User: The target is a bacterial DUF3224 family protein: MKKLISKLTLSLVLFLSFGMTAEAQLAKSGKFSGTFNAAGKALAMHMLGEAPVFILAEIFGGTTNDAGSGIFHMGSFKCTFANEVVQMPKTVGNGYCTVRDADGDLFTMRASEKGSLVGSAVGATTFVHGTGKYKGITGSGWYKGTPLPEIQPGTFQITATMGGTYKLP

The starting minibinder is: MDLRKMSREERAELLAEVKSYEGLSYQPPFVYAALAALFEAIEAGNGSNDPEEGGFDDETIDEIASALEQVLRRFRR

Backbone model:
């Protein structure tokens, strides 16, 4: 009697305790800060003699959130970006970057950048599209990017800090 | 490296060296173009630190020098 009641009670307690391991939910709004690291290559360049004046590039990378969770954390991204040399070596640029998170949900930021062919860049971003849990996302951000050593001929590498705010409906 | 204090001969030799690394990576052509623009401004007598007067500010020259040092460290000899 006591052994049978004890086994039944233990099984029920374990079942109830097994329960509610919820994944971390994306907050409806918040600040974010993090890092991205990327590699890219030019798809096309327009030259004035030997001086590049317009560069269309593809850029691929990964993102992390400083909190160890939340928006951008463990994300993969692709950008399409165009830069114009406005006063050698200074550039202005615009592009779109889409991030895919671990659940396969997407969000897209438009970026506007001021930079250098041979140095750092700063940018302003806005959220312009989202799928799944990012549907209806709004907000804005910033980044400061710095070139990394080239790992493969014909490519460029970037590290950046970033931050901003977002809001979900 | 002080890019403003180079002789005409030193500038020409440096440009030729950086040009010789073209095709090895993405960086040498960009460094070449930036150096050429800086040296053309210096040759024209524009030592101004004001970009609106066609000069190069110190931050821009430091960026060019830093990128050049990366190219030289990687490819020289």
């Amino acid at each position: 009697m006591k052994k049978l009641i004890s086994k039944l009670t233990l099984s029920l307690v374990l079942f109830l305790s097994f329960g509610m391991t919820a994944e971390a939910q994306l907050a409806k709004s918040g600040k974010f800060s993090g890092t991205f690291n990327a590699a890219g290559k030019a798809l096309a360049m327009h030259m004035l003699g030997e001086a590049p004046v317009f560069i269309l590039a593809e850029i691929f990378g990964g993102t992390t959130n400083d909190a160890g969770s939340g928006i951008f954390h463990m994300g993969s991204f692709k950008c399409t970006f165009a830069n114009e040399v406005v006063q050698m070596p200074k550039t202005v640029g615009n592009g779109y970057c889409t991030v895919r998170d671990a659940d396969g949900d997407l969000f897209t930021m438009r970026a506007s950048e001021k930079g250098s062919l041979v140095g750092s860049a700063v940018g302003a971003t806005t959220f312009v599209h989202g799928t799944g849990k990012y549907k209806g996302i709004t907000g804005s951000g910033w980044y400061k990017g710095t070139p990394l050593p080239e790992i493969q001929p014909g490519t460029f590498q970037i590290t950046a800090t970033m931050g901003g705010t977002y809001k979900l409906p | 490296m002080d890019l403003r204090k180079m002789s005409r001969e030193e500038r020409a030799e440096l440009l030729a060296e950086v040009k010789s690394y073209e095709g090895l990576s993405y960086q040498p052509p960009f460094v070449y173009a930036a150096l050429a623009a800086l040296f053309e401004a210096i040759e024209a007598g524009n030592g101004s630190n004001d970009p609106e007067e066609g000069g190069f500010d110190d931050e821009t020259i430091d960026e060019i020098a830093s990128a050049l040092e990366q190219v030289l460290r990687r490819f020289r000899r």

All structures and effects on binding here come from prediction, not measurement. What does Ile61→Val do to the binder?

Reply: It scores level with the start, which remains the running best. Neither side chain at this helix 4 position makes steady contact with the target.

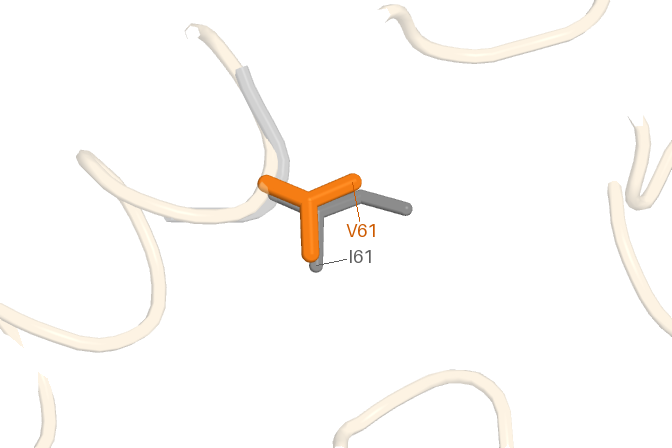
Ile61→Val, old side chain gray and new orange, with no target residue (otherwise blue) near enough to draw. Each close-up shows one of several predicted models, with close polar atoms joined by dashes; some don't hold up in repeat predictions, and the text doesn't count them.

User: What about Tyr26→Asp/Pro51→Leu?

Reply: The pair is computed to be unfavorable and is dropped. In helix 2, binder Tyr26 lay against target Ala42, Gly154, Thr155 and Phe156, while binder Pro51's backbone hydrogen-bonded to target Gln87. The variant cannot be placed reliably. A small, charged aspartate probably replaces the ring poorly, though either edit could be responsible.

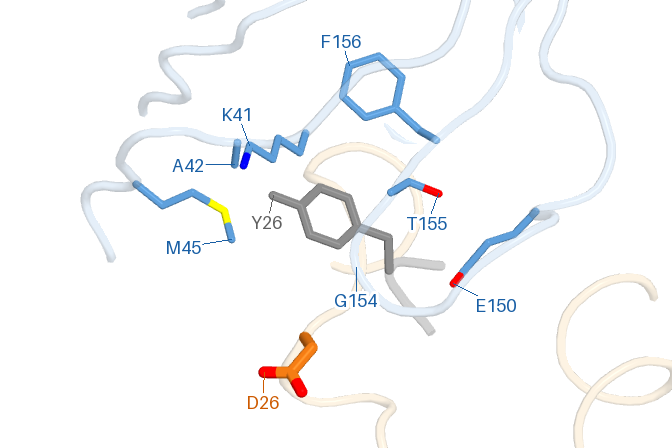
Tyr26→Asp, overlaid on the earlier pose near target Ala42, Gly154 and Phe156.

User: And Arg8→Pro/Pro29→Met?

Reply: Predicted affinity is higher, making this the running best. Binder position 8 stays out of contact, but Met29 reaches target Met45, which proline did not. Binder Tyr26 also gains Met45, and binder Leu24 meets target Pro153 and Gly154. Better hydrophobic coverage may explain the gain, though the edits are not separated.

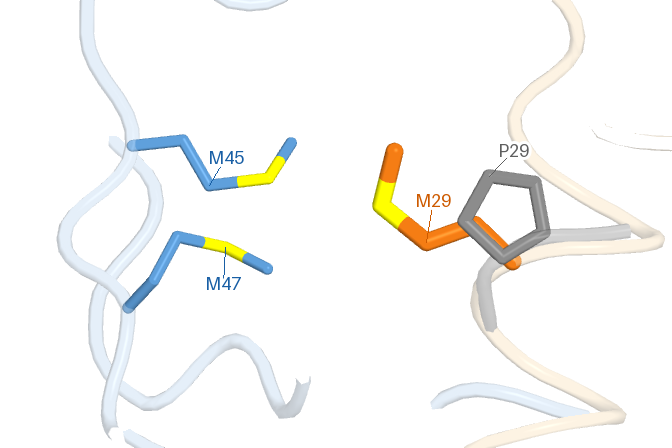
Pro29→Met beside target Met45 and Met47.

User: How does Ala37→Arg/Phe56→His fare?

Reply: It scores far below the running best and is discarded. Binder Ala37 rested on target Met88, and the binder's loop residue Phe56 grazed Met88 and Pro89. No dependable pose emerges, but bulk and polarity plausibly suit this greasy target loop badly.

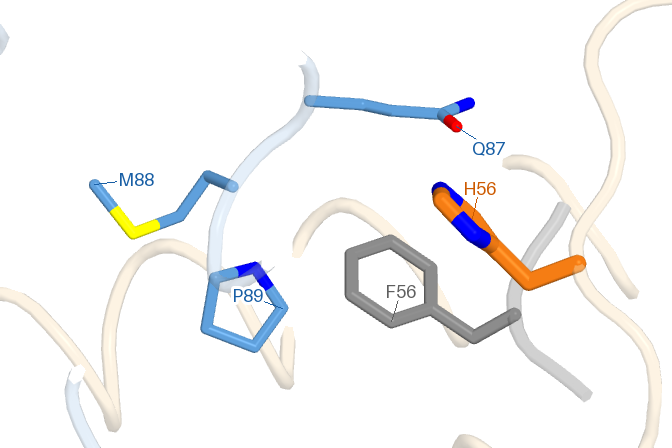
Phe56→His, overlaid on the earlier pose near target Gln87, Met88 and Pro89.

User: What happens with Glu22→Arg?

Reply: It is predicted to be helpful and is kept. The helix 1 glutamate had no steady partner, whereas arginine lies against target Glu50 and forms a salt bridge. Binder Tyr32 also meets Glu50, although binder Leu24 loses its contacts. Replacing a like charge with an opposite one is the likely benefit.

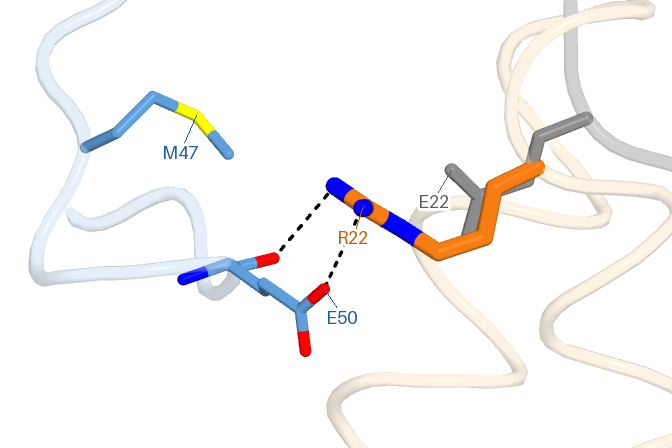
Glu22→Arg with target Met47 and Glu50.

User: And Met29→Phe?

Reply: Predicted affinity is essentially unchanged, so methionine stays. In the running best it touches target Met45 and Met47. The ring keeps both and adds target Pro52, suggesting that either hydrophobic side chain covers this patch adequately.

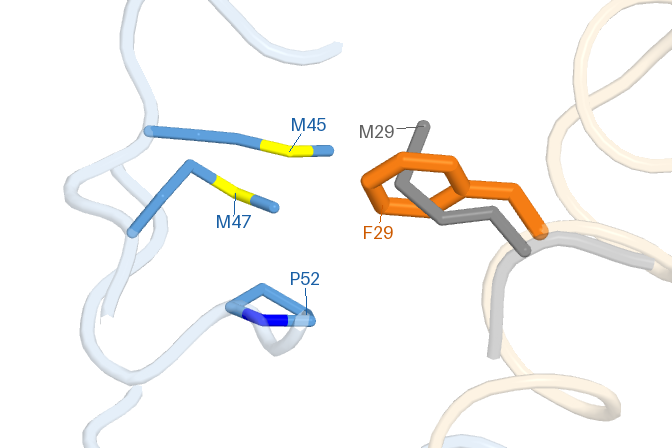
Met29→Phe with target Met45, Met47 and Pro52.

User: What does Gly54→Asn/Thr60→Lys do?

Reply: This step is predicted to be harmful and is dropped. Binder position 54 only brushes target Gln87 either way, while Lys60 gives up most of threonine's packing against target Pro89. Binder Asp57 also loses its salt bridge to target Lys90, near which another positive charge may be unwelcome.

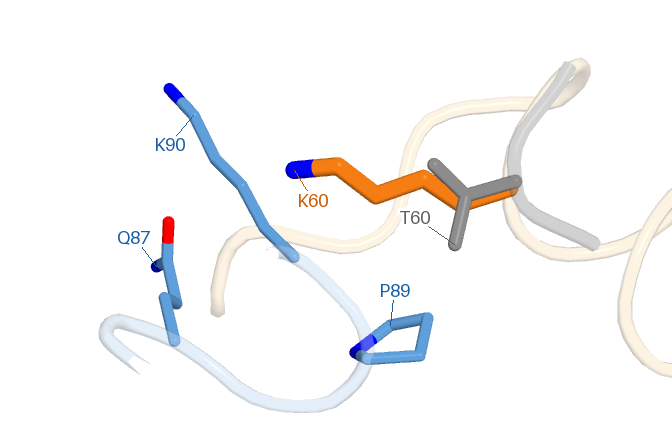
Thr60→Lys near target Gln87, Pro89 and Lys90.

User: How about Lys19→Pro/Tyr26→Leu?

Reply: Predicted affinity is far lower, and neither edit is kept. Binder Lys19 paired with target Glu50, and binder Tyr26 both packed broadly and hydrogen-bonded to target Ala42's backbone. The new binding geometry is uncertain, but proline removes a charge and may disrupt helix 1, while leucine lacks both ring and hydroxyl.

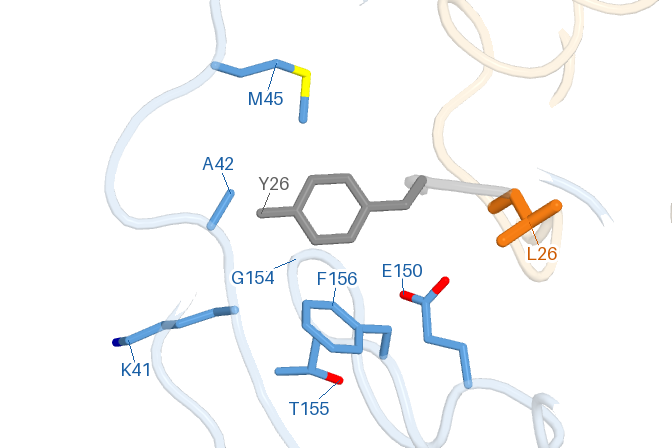
Tyr26→Leu, overlaid on the earlier pose near target Ala42, Met45 and Phe156.

User: And Tyr32→Val/Glu63→Lys?

Reply: The combination is computed to be strongly unfavorable and is set aside. Valine loses tyrosine's hydrogen bond and packing with target Glu50. Lysine loses glutamate's hydrogen bond to target Ser116 and merely skims Val118. Salt bridges to target Glu50 and Lys90 also disappear, so the cost may be spread across several polar contacts.

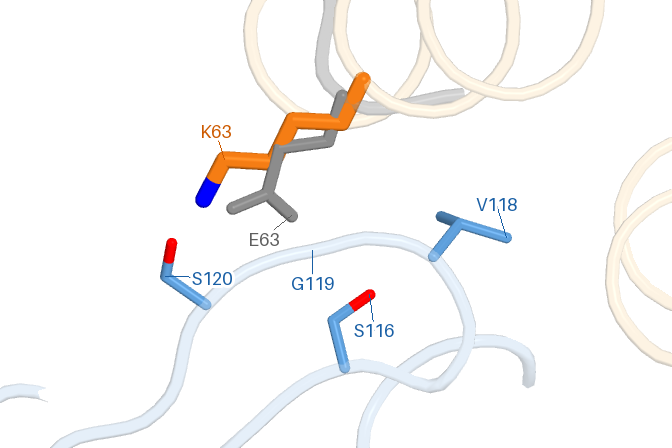
Glu63→Lys beside target Ser116, Val118, Gly119 and Ser120.

User: What about Phe30→His/Ala37→Val?

Reply: It scores far below the running best, which stands. Binder Phe30 nestled among target Met45, Pro52, Ile55 and Leu117, with binder Ala37 against target Met88. Without a trustworthy pose, one can only infer that histidine is too polar there, or that branched valine suits helix 2 poorly.

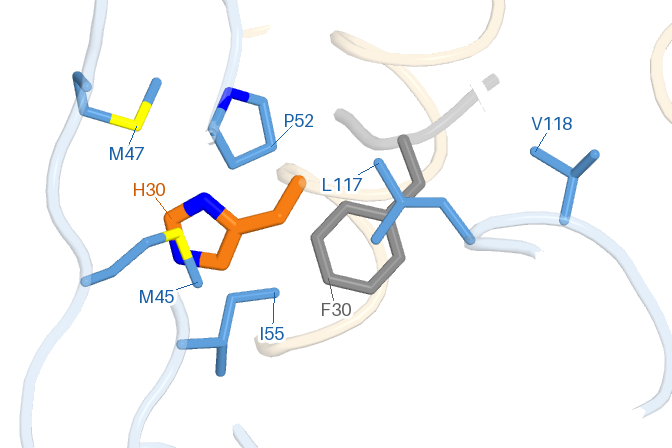
Phe30→His, overlaid on the earlier pose among target Met45, Pro52, Ile55 and Leu117.

User: What comes of Lys19→Arg/Pro51→Leu?

Reply: This pair scores above the running best and replaces it. Arginine preserves the salt bridge to target Glu50. Leucine makes no lasting contact, and the backbone hydrogen bond to target Gln87 passes from binder position 51 to Gly54. These similar contacts do not clearly explain the gain.

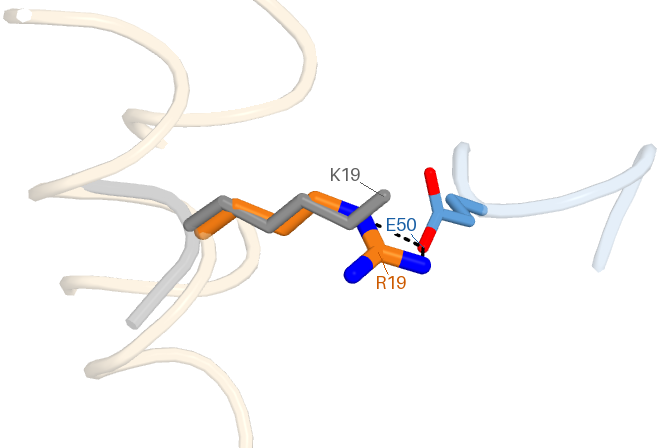
Lys19→Arg with target Glu50.

User: And Arg22→Lys/Val31→Ile?

Reply: Predicted affinity is lower, so both are dropped. Lysine retains the salt bridge to target Glu50 but not arginine's packing, and binder Tyr32 loses its hydrogen bond there. Isoleucine sits more closely against target Val118 than valine did. Arginine's broad, flat end may offer more than charge, though its role is not isolated.

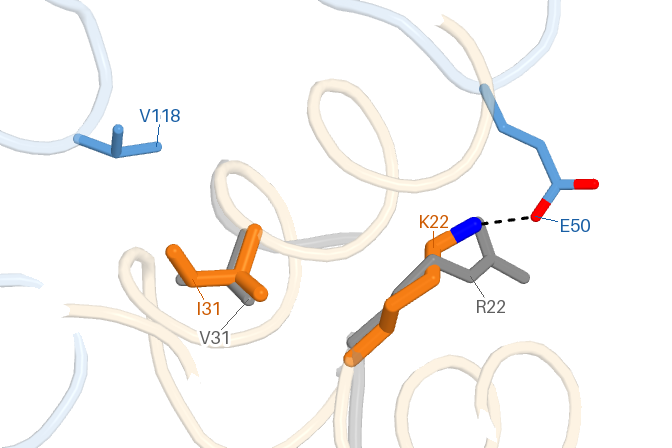
Arg22→Lys/Val31→Ile with target Glu50 and Val118.

User: What does Gln27→Arg do?

Reply: It is predicted to be harmless but no improvement, so glutamine stays. Arginine adds packing and a hydrogen bond to the backbone of target Val118, where glutamine had no stable contact. Immobilizing a long side chain may offset the benefit.

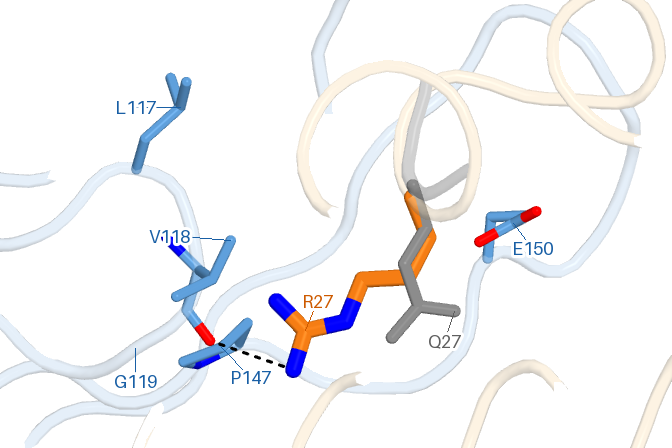
Gln27→Arg near target Leu117, Val118 and Glu150.

User: How does Phe30→Met/Ala33→Phe fare?

Reply: It is computed to be unfavorable and is not kept. Methionine holds target Pro52 and Leu117 but loses Met45 and Ile55. The new ring adds target Glu50 and Pro52 to alanine's contacts with Ala51 and Met88, while binder Arg22 and Tyr32 lose packing on Glu50. Thinner hydrophobic coverage and crowding could both contribute.

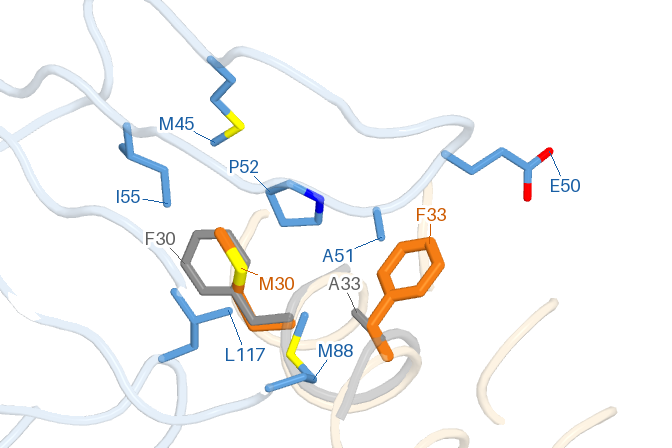
Phe30→Met/Ala33→Phe among target Met45, Glu50, Pro52, Ile55 and Met88.

User: And Arg19→Lys/Arg74→Leu?

Reply: This step scores below the running best, so both arginines stay. Binder position 19 still pairs with target Glu50, but leucine in helix 4 forfeits the salt bridge and packing with target Glu150. That loss is a plausible cause, although the return to lysine may matter too.

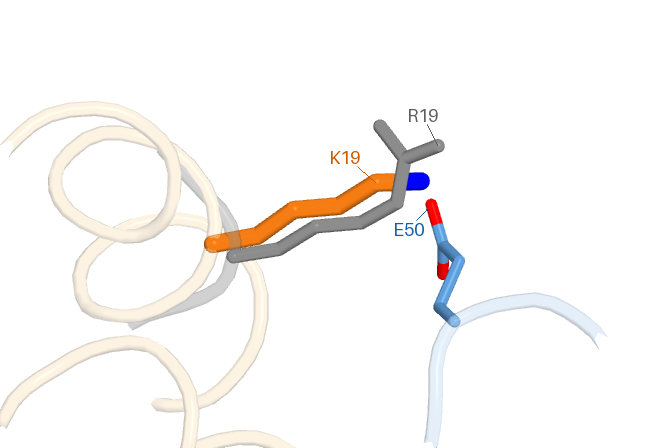
Arg19→Lys with target Glu50.

User: What about Tyr26→Lys/Ala33→Leu?

Reply: The pair is predicted to be harmful and is discarded. Lysine only grazes the surface tyrosine covered and loses the hydrogen bond to target Ala42. Leucine touches target Ala51 and Met88, as alanine did. Binder Phe30 also loses target Pro52 and Ile55, suggesting that helix 2 sits less snugly.

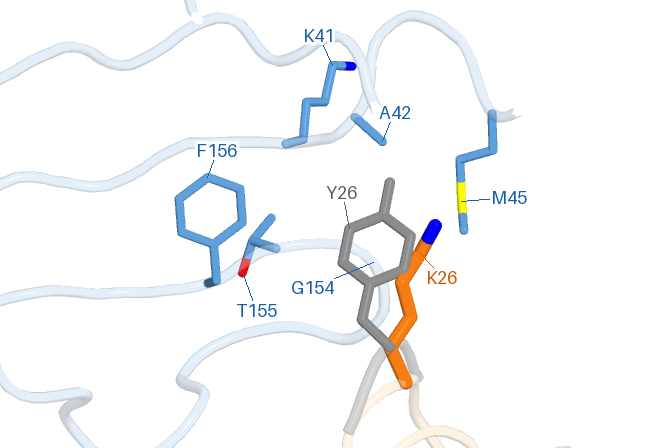
Tyr26→Lys near target Ala42, Met45, Gly154 and Phe156.

User: What happens with Pro28→Ala/Leu68→Ala?

Reply: It is computed to be favorable and becomes the running best. Neither binder position steadily touches the target before or after, so contacts do not explain the result. The alanines might help helices 2 and 4 settle into a suitable shape.

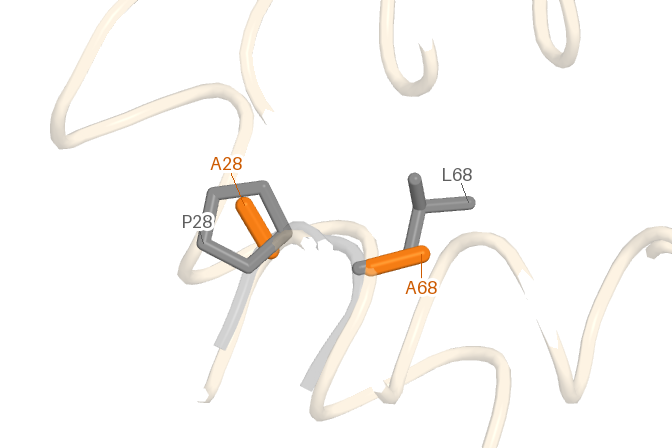
Pro28→Ala/Leu68→Ala, with no target residue near enough to draw.

User: And Tyr26→Trp/Tyr32→Lys?

Reply: Predicted affinity is lower, so both tyrosines remain. Tryptophan keeps target Met45 and Gly154 but loses Ala42, Thr155 and Phe156, perhaps because the larger ring fits poorly. Lysine trades tyrosine's hydrogen bond and packing with target Glu50 for a salt bridge, which may also be a poor exchange.

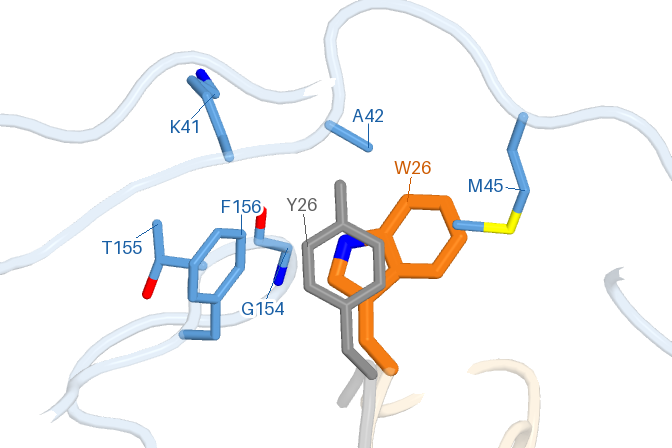
Tyr26→Trp near target Ala42, Met45, Gly154 and Phe156.

User: Which design comes out best overall?

Reply: The one carrying Arg8→Pro/Lys19→Arg/Glu22→Arg/Pro28→Ala/Pro29→Met/Pro51→Leu/Leu68→Ala. It scores far above the start, and its interface is predicted with confidence.

Its sequence is: MDLRKMSPEERAELLAEVRSYRGLSYQAMFVYAALAALFEAIEAGNGSNDLEEGGFDDETIDEIASAAEQVLRRFRR

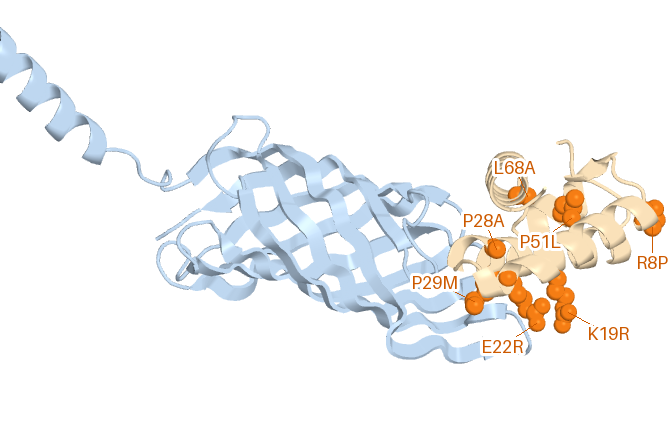
The final complex, with the target pale blue, the binder pale orange and side chains changed from the start as orange spheres.

User: What does this target want from a binder?

Reply: The predictions favor a hydrophobic face on helix 2. Binder Tyr26 covers target Ala42, Met45 and Gly154 to Phe156, and binder Phe30 sits among target Met45, Pro52, Ile55 and Leu117. Methionine or phenylalanine serves at binder position 29, while small alanines at 33, 34 and 37 accommodate target Met88. From helix 4, Thr60 and Ile64 rest on target Pro89.

Around that core, they favor matched polar partners: binder Arg19, Arg22 and Tyr32 for target Glu50, binder Arg74 for target Glu150, and binder Glu63 for target Ser116. Arg22 has the clearest support, since its edit comes alone.

They argue against replacing the binder's Tyr26 or Phe30, enlarging its Ala33 or Ala37, or putting lysine at its positions 60 or 63, although all these warnings rest on paired edits. Extra contacts alone do not ensure higher predicted affinity.